The target is an HTH arsR-type domain-containing protein from Candidatus Gottesmanbacteria.

Target sequence: MINLRCRKCLITASDSSRLFILEYLKKIDREATVNEVVKKLTLRQPTVTFHINKLASVGLIKKRKTGRQVFLKAHLRSSGCSQCILHN

Starting minibinder sequence: HSTKTMIKAALIKKFLKVADKYSSKADISKEYDKVVDDMVKKANPEEQKIIRSFGKRLKATILNNQ

The predicted pose of the binder on its target:
């Protein structure tokens, strides 16, 4: 049986747009703005924001608010996720 | 979206369905191998590399996170 937390992460990443966002943030290995992510997709900003919030809710990415900007970064969960393929 | 990303997303979806359908780790492991083999049959050589590589890592992730 799949670990429940890993199941939630995998369900969230099973959407190709969300998987793309996650893999992009992992590849660049730095923070990116929401606008940078929007430019990499063919989706409108509200849709990208929805996907970002879903990824953040399960801990696959972190948001950092500084002033009026939101910065995004791929995030390894602090426990139980070291072998999760979504963090590699 | 790239072909690589779409293949990975499809593998995740198929592996989740297997995990919902079967109860034993041994049955789940066998069915994961069958999913990979079935997808490989319909894929070109470049796609086969992605399916096998990501499928192996995904299988290990799911089965090791009991």
């Amino acid at each position: 049986m799949i670990n429940l937390r890993c199941r939630k992460c995998l369900i969230t990443a099973s959407d190709s747009s969300r998987l793309f966002i996650l893999e992009y943030l992992k590849k660049i290995d730095r923070e990116a703005t929401v606008n940078e992510v929007v430019k990499k997709l063919t989706l409108r900003q509200p849709t990208v924001t929805f996907h970002i919030n879903k990824l953040a809710s399960v801990g696959l990415i972190k948001k950092r608010k500084t002033g009026r900007q939101v910065f995004l970064k791929a995030h390894l969960r602090s426990s139980g996720c070291s072998q999760c393929i979504l963090h590699n | 979206h790239s072909t690589k990303t779409m293949i990975k997303a499809a593998l995740i979806k198929k592996f989740l369905k297997v995990a919902d359908k079967y109860s034993s780790k041994a049955d789940i492991s066998k069915e994961y191998d069958k999913v990979v083999d079935d997808m490989v049959k319909k894929a070109n050589p470049e796609e086969q590399k992605i399916i096998r590589s990501f499928g192996k890592r995904l299988k290990a992730t799911i089965l090791n996170n009991q």

Every structure and outcome below is a computational prediction, unconfirmed by experiment.

## Mutant 1: K8I/A9S/F54L

In the starting binder, the first incumbent, K8 of helix 1 formed a salt bridge with target E23 and A9 rested against target S16. F54, in helix 3, touched target I85. The K8I/A9S/F54L mutant was predicted to engage the target far less strongly than the incumbent did.

I8 lay against target L19, S9 hydrogen-bonded to the backbone of target S14, and L54 still reached I85. Losing the salt bridge was a plausible cost, but the effects of three simultaneous mutations could not be separated.

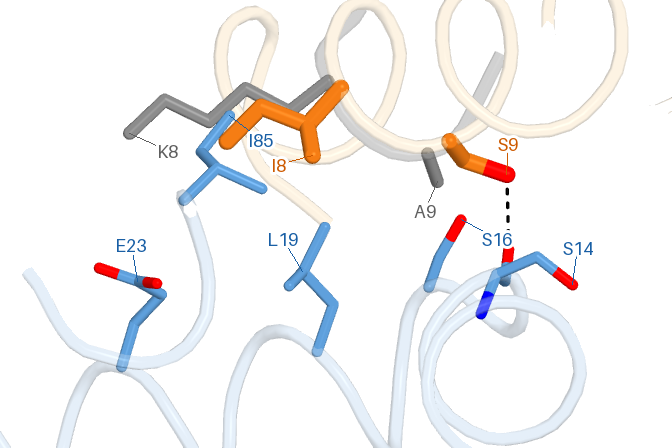
K8I and A9S, with old side chains in gray, new ones in orange, and target S14, S16, L19, E23 and I85 in blue. Here and below, any dashes link polar atoms that lie close in one sampled model; only those that persist from model to model count as bonds in the text.

## Mutant 2: A9Y

A9Y alone replaced the binder's small methyl group beside target S16 with a phenol ring. With it in place, modelled binding was far worse.

The tyrosine spread over target S14, D15 and S16, but binder K13 lost contact with S14, and binder H1 lost part of its hold on target S17. The helix probably sat too close to the target here to fit a ring without disturbing its neighbours.

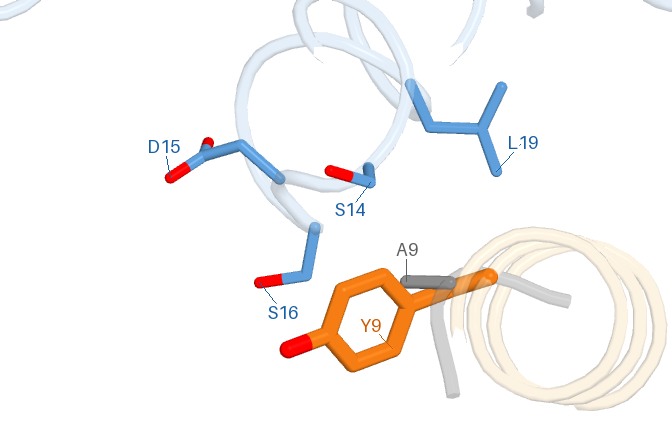
A9Y beside target S14, D15, S16 and L19.

## Mutant 3: H1N/I12Q

H1N/I12Q changed the binder's first residue, which had touched target S16 and hydrogen-bonded to S17, and a helix 1 isoleucine lying against target L10 and S14. The predicted change in binding was a large decrease.

N1 only grazed the target. Q12 kept S14 and hydrogen-bonded to the backbone of target A13, but no longer reached L10. Either the loosened terminus or the lost hydrophobic contact could have been responsible.

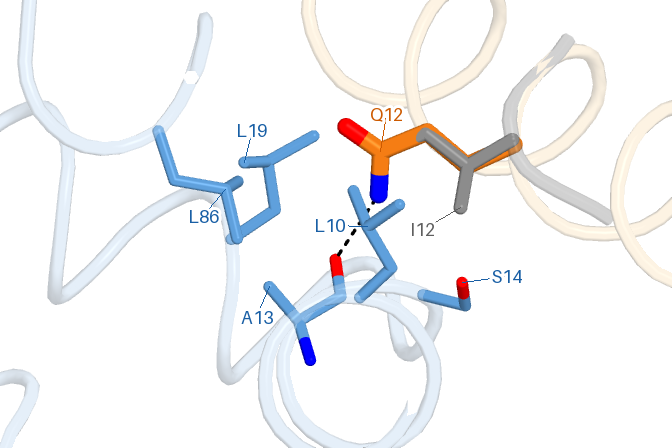
I12Q among target L10, A13, S14, L19 and L86.

## Mutant 4: T5I/K8F/I12W

T5I/K8F/I12W altered successive turns of binder helix 1, where T5 had touched target L19 and F20, K8 had paired with E23, and I12 had met L10 and S14. The mutations appeared to leave predicted affinity far lower.

The binder could not be placed reliably on the target, so there were no new contacts to interpret. Crowding by two aromatic rings and removal of the charge were both possible causes.

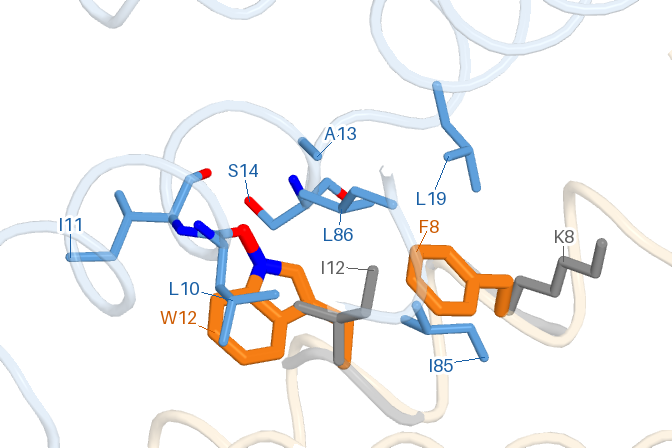
I12W and K8F, with target residues including L10, I11, S14 and L19.

## Mutant 5: R57S/T61V

R57S/T61V fell in binder helix 3. R57 had leaned on target I85, while T61 had touched target C84 and hydrogen-bonded to the backbone of Q83. If both mutations were made, the binder was expected to bind about equally well.

S57 found a hydrogen bond to target N88, and V61 sat against target C81 and C84. The new contacts may simply have offset the old ones. The starting design remained the incumbent.

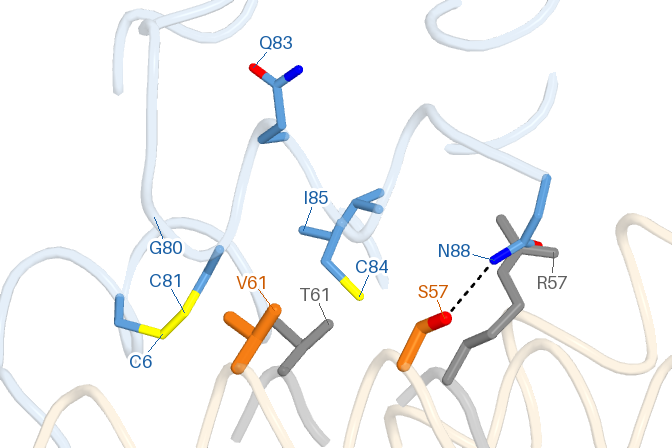
T61V and R57S near target C81, Q83, C84, I85 and N88.

## Mutant 6: A19W/Q66F

Binder A19, in helix 1, had contacted target I2, and the terminal Q66 had just brushed target M1. The A19W/Q66F mutant was computed to engage the target about as strongly as the incumbent did, and was not kept.

W19 lay against target R7 instead of I2, and F66 made only glancing contact with target N3. Position 19 apparently had room for a large side chain, although this pair brought no net benefit.

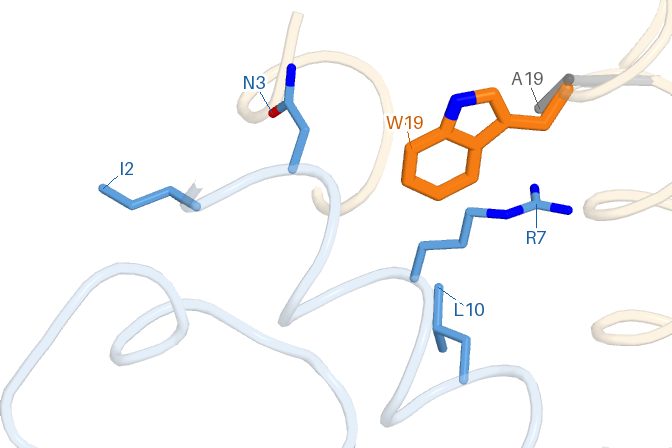
A19W with target I2, N3, R7 and L10.

## Mutant 7: H1Q/T5V/Q48R

Binder H1 had engaged target S16 and S17, T5 had lain against target L19 and F20, and Q48 in helix 3 had no consistent partner on the target. With H1Q/T5V/Q48R in place, the binder was predicted to bind better, and it became the incumbent.

Q1 retained a hydrogen bond to S17, V5 touched S16 as well as L19 and F20, and R48 still made no lasting contact. Valine resembles threonine in shape but has a methyl in place of the hydroxyl, which should suit leucine and phenylalanine neighbours. That was an attractive explanation, though no mutant isolated T5V.

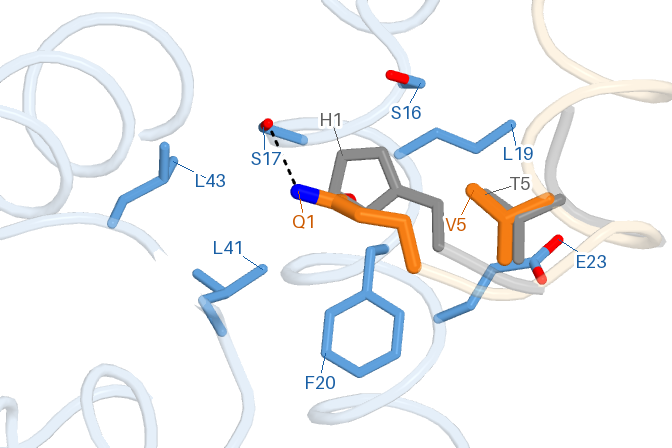
T5V and H1Q near target S16, S17, L19 and F20.

## Mutant 8: Q1H/Q66L

Q1H/Q66L changed both ends of the new incumbent, where Q1 had hydrogen-bonded to target S17 and Q66 had touched target M1. It seemed to leave computed affinity about where it was, and the incumbent stayed.

H1 rested on target S17 and F20, and L66 on target I2. Binder N64 and N65 also gained hydrogen bonds, to no evident advantage. The result hinted that glutamine at position 1 had not been essential to the previous gain.

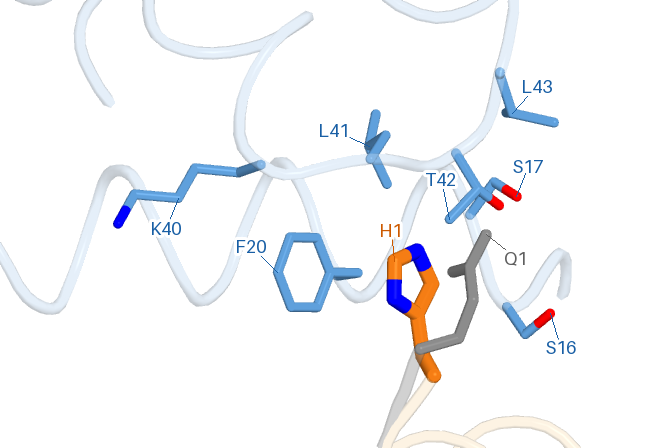
Q1H beside target S16, S17, F20 and L41.

## Mutant 9: Q1Y/L16V

Q1Y/L16V replaced the binder's glutamine at target S17 and shortened a helix 1 leucine that had nestled against target L10 and I11. The modelled effect on binding was a decrease.

Y1 kept a hydrogen bond to S17 and also covered target S16, F20 and L41, while V16 retained both of leucine's partners. Binder T61 lost a contact with target I85, but the contacts offered no clear explanation. Valine may have filled its site less snugly.

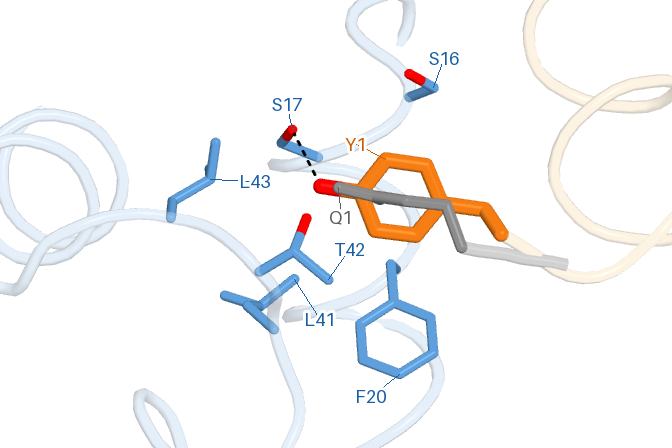
Q1Y with target S16, S17, F20 and L41.

## Mutant 10: Q1M/K8Y

Q1M/K8Y replaced the binder residues that had hydrogen-bonded to target S17 and paired with target E23. Once these mutations were made, the binder was expected to bind worse.

Methionine lay against target S16 and F20, tyrosine against target L19, and both polar interactions were gone. Every mutant lacking K8 had now fared badly, which suggested that its salt bridge mattered, although K8 was never changed alone.

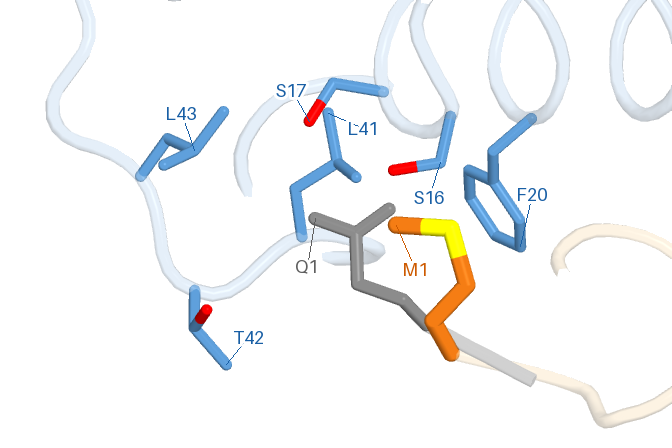
Q1M near target S16, S17, F20 and L41.

## Mutant 11: T61F

In the incumbent's helix 3, T61 hydrogen-bonded to the backbone of target Q83 and touched C84 and I85. The T61F mutant was predicted to engage the target more strongly, and was carried forward.

F61 gave up the hydrogen bond, kept C84 and I85, and reached target C6. Binder N65 also gained a backbone hydrogen bond with target N3. This time the credit belonged to one mutation. The ring probably filled a nonpolar patch where the target's two terminal segments met, which threonine, and the valine of mutant 5, were too short to span.

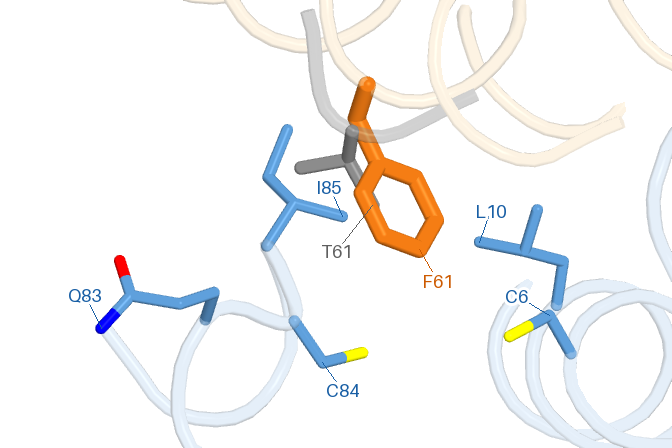
T61F among target C6, L10, Q83, C84 and I85.

## Mutant 12: L58F/F61W

L58F/F61W enlarged two residues of binder helix 3: L58, which had touched target I85, and F61, which had bridged target C6, C84 and I85. With both in place, predicted binding was worse.

F58 stayed on I85, while W61 traded I85 for target L10. Binder I62 lost target I2 and L10, which binder F15 picked up. The rearrangement suggested an overfilled patch, though either larger ring could have caused it.

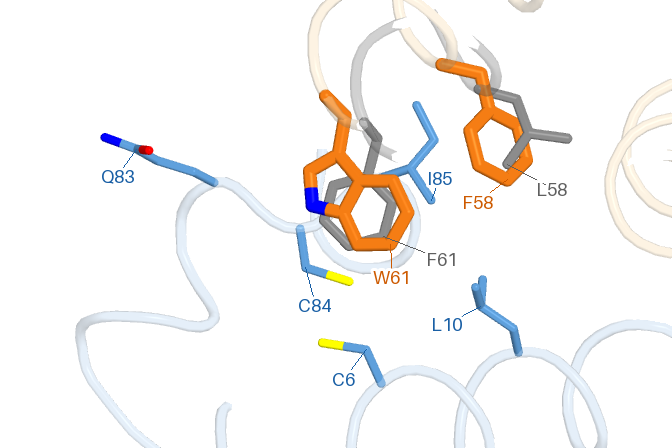
F61W and L58F with target C6, L10, Q83, C84 and I85.

## Mutant 13: A9W

A9W put tryptophan in place of the binder alanine facing target S16. The computed change in binding was a steep decrease.

W9 contacted target S14, D15 and S16 and hydrogen-bonded to the S14 backbone, so the contacts alone did not explain the loss. Tyrosine had failed here too, and together the two single mutations implied that there was little room. A bulky residue can touch more of a target while spoiling the fit of the helix that carries it.

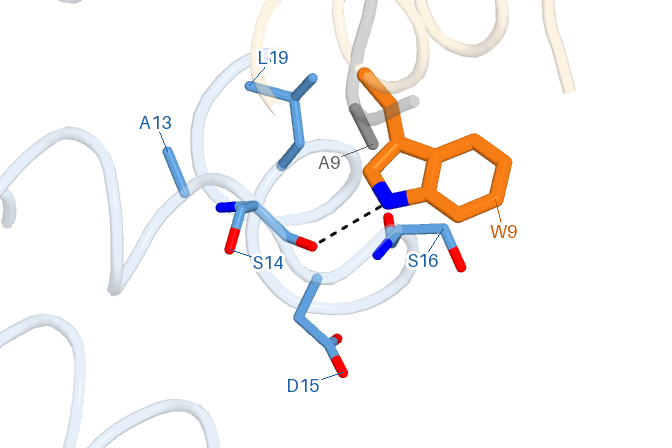
A9W beside target A13, S14, D15, S16 and L19.

## Mutant 14: I12N

I12N placed a polar amide where binder I12 had rested on target L10 and S14. It appeared to leave modelled affinity lower.

Like the glutamine of mutant 3, asparagine kept S14, hydrogen-bonded to the backbone of target A13 and lost L10. With no accompanying mutation, the inference was firmer: a backbone hydrogen bond did not repay the loss of hydrophobic contact with that leucine.

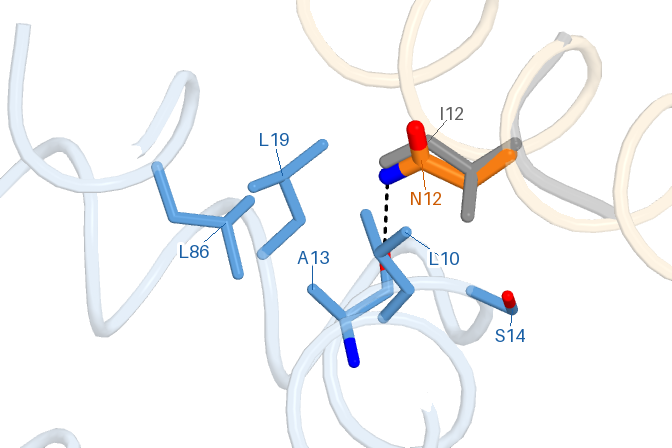
I12N among target L10, A13, S14, L19 and L86.

## Mutant 15: Q1L/A19L

Q1L/A19L introduced leucines where binder Q1 had hydrogen-bonded to target S17 and A19 had touched target I2. If both were made, the binder was expected to bind better, and this mutant became the incumbent.

L1 settled against target S16 and F20, and binder L19 against target M1 and R7. Binder K25 and I28, in helix 2, also reached target M1, and binder L58 gained target L10. Broader burial of the target's N terminus may have helped, as may leucine's contact with F20. Neither mutation was isolated, and methionine at position 1 had made the same contacts in the unsuccessful mutant 10.

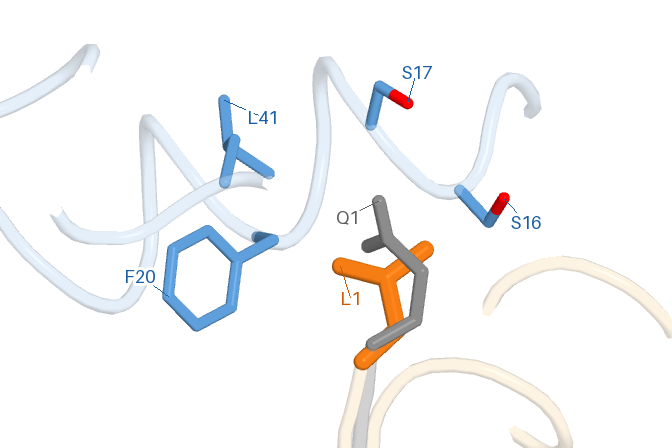
Q1L with target S16, S17, F20 and L41.

## Mutant 16: L16D/F61T/Q66T

In this incumbent, L16 lay against target L10 and I11, F61 was surrounded by target I2, C6, L10, C84 and I85, and Q66 had no stable contact. The L16D/F61T/Q66T mutant was predicted to engage the target far less strongly.

D16 formed a salt bridge with target R7 but lost L10, T61 retained only I85, and T66 touched target I2 and L4. Binder L19, K25 and I28 all let go of target M1. Placing a carboxylate beside nonpolar side chains while removing the ring probably cost more than the new salt bridge returned.

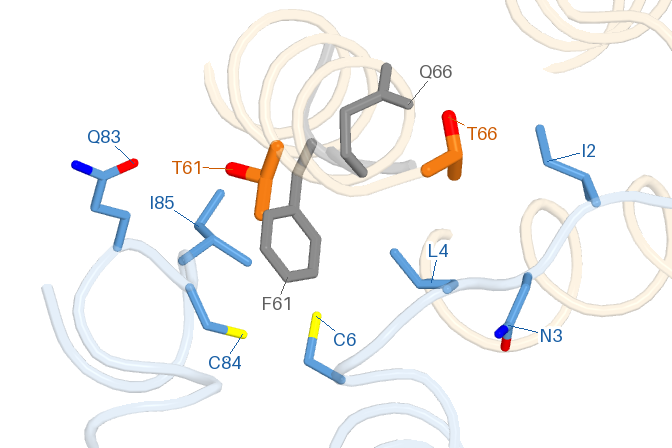
F61T and Q66T near target I2, L4, C6, C84 and I85.

## Mutant 17: F61T

F61T alone removed the binder's ring from between target I2, C6 and L10 on one side and C84 and I85 on the other. With threonine restored, computed binding was worse.

T61 touched only C84, and the binder's contacts with target M1 again disappeared, suggesting that the ring helped seat the target's N terminus. The reversal agreed with mutant 11. Because the drop was smaller than in mutant 16, L16D, Q66T or both had probably done additional harm there.

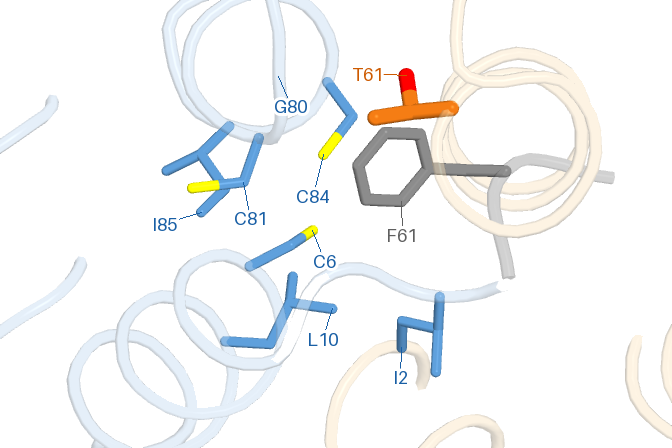
F61T among target I2, C6, L10, C84 and I85.

## Mutant 18: F61R

F61R put a long, charged side chain where binder F61 had met target I2, C6, L10, C84 and I85. The predicted change in binding was a decrease, and the incumbent stood.

R61 hydrogen-bonded to target Q83 and lay along Q83 and C84, leaving the ring's other partners behind. Binder F54 lost target I85, and binder L19 and K25 lost target M1. Length apparently could not substitute for a nonpolar ring.

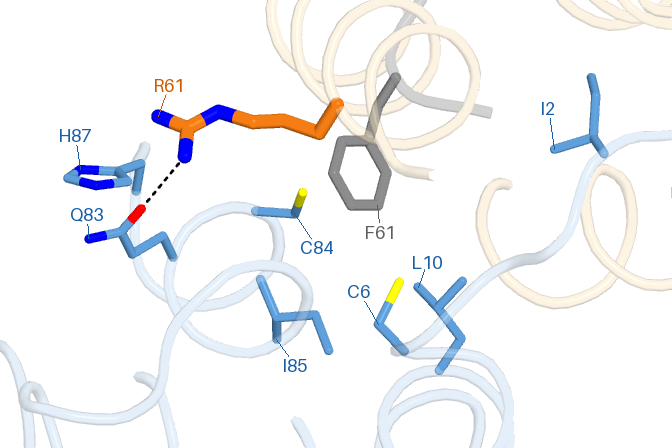
F61R with target I2, C6, L10, Q83, C84 and I85.

## The final design and what the target favors

The best design was mutant 15, which differed from the start by H1L/T5V/A19L/Q48R/T61F. It was predicted to bind far better than the starting binder, with a confidently modelled interface.

Final sequence: LSTKVMIKAALIKKFLKVLDKYSSKADISKEYDKVVDDMVKKANPEERKIIRSFGKRLKAFILNNQ

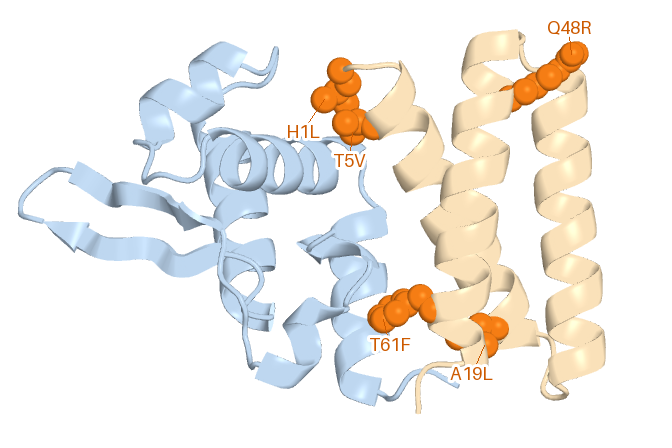
The whole final complex, with the target in pale blue, the binder in pale orange, and side chains that differ from the start as orange spheres.

The predictions favored a binder that covered the hydrophobic surface around target L10 from two helices. From helix 3, phenylalanine at position 61 had the clearest support, spanning target I2, C6, L10, C84 and I85, with binder F54, R57, L58 and I62 alongside. From helix 1, position 12 did best with a nonpolar isoleucine reaching target L10, and position 9 with a small alanine against target S16. Single mutations backed the preferences at 9, 12 and 61.

Less certainly, because the mutations came in groups, the predictions favored valine at binder position 5 against target L19 and F20, lysine at 8 opposite target E23, leucine at 16 against target L10 and I11, and leucine at 19 near target M1 and R7. Position 1 accommodated histidine, glutamine or leucine, and nothing showed that positions 48 or 66 mattered. Binder D20 formed a salt bridge with target R7 in both the starting and final designs but was never tested.

The predictions disfavored large rings at binder position 9, polar amides at 12, and threonine or arginine at 61. They also argued, more tentatively, against removing the charge at 8, adding one at 16, or enlarging 58 and 61 together. On this target, a new hydrogen bond or salt bridge generally did not make up for a lost, well-fitted hydrophobic contact.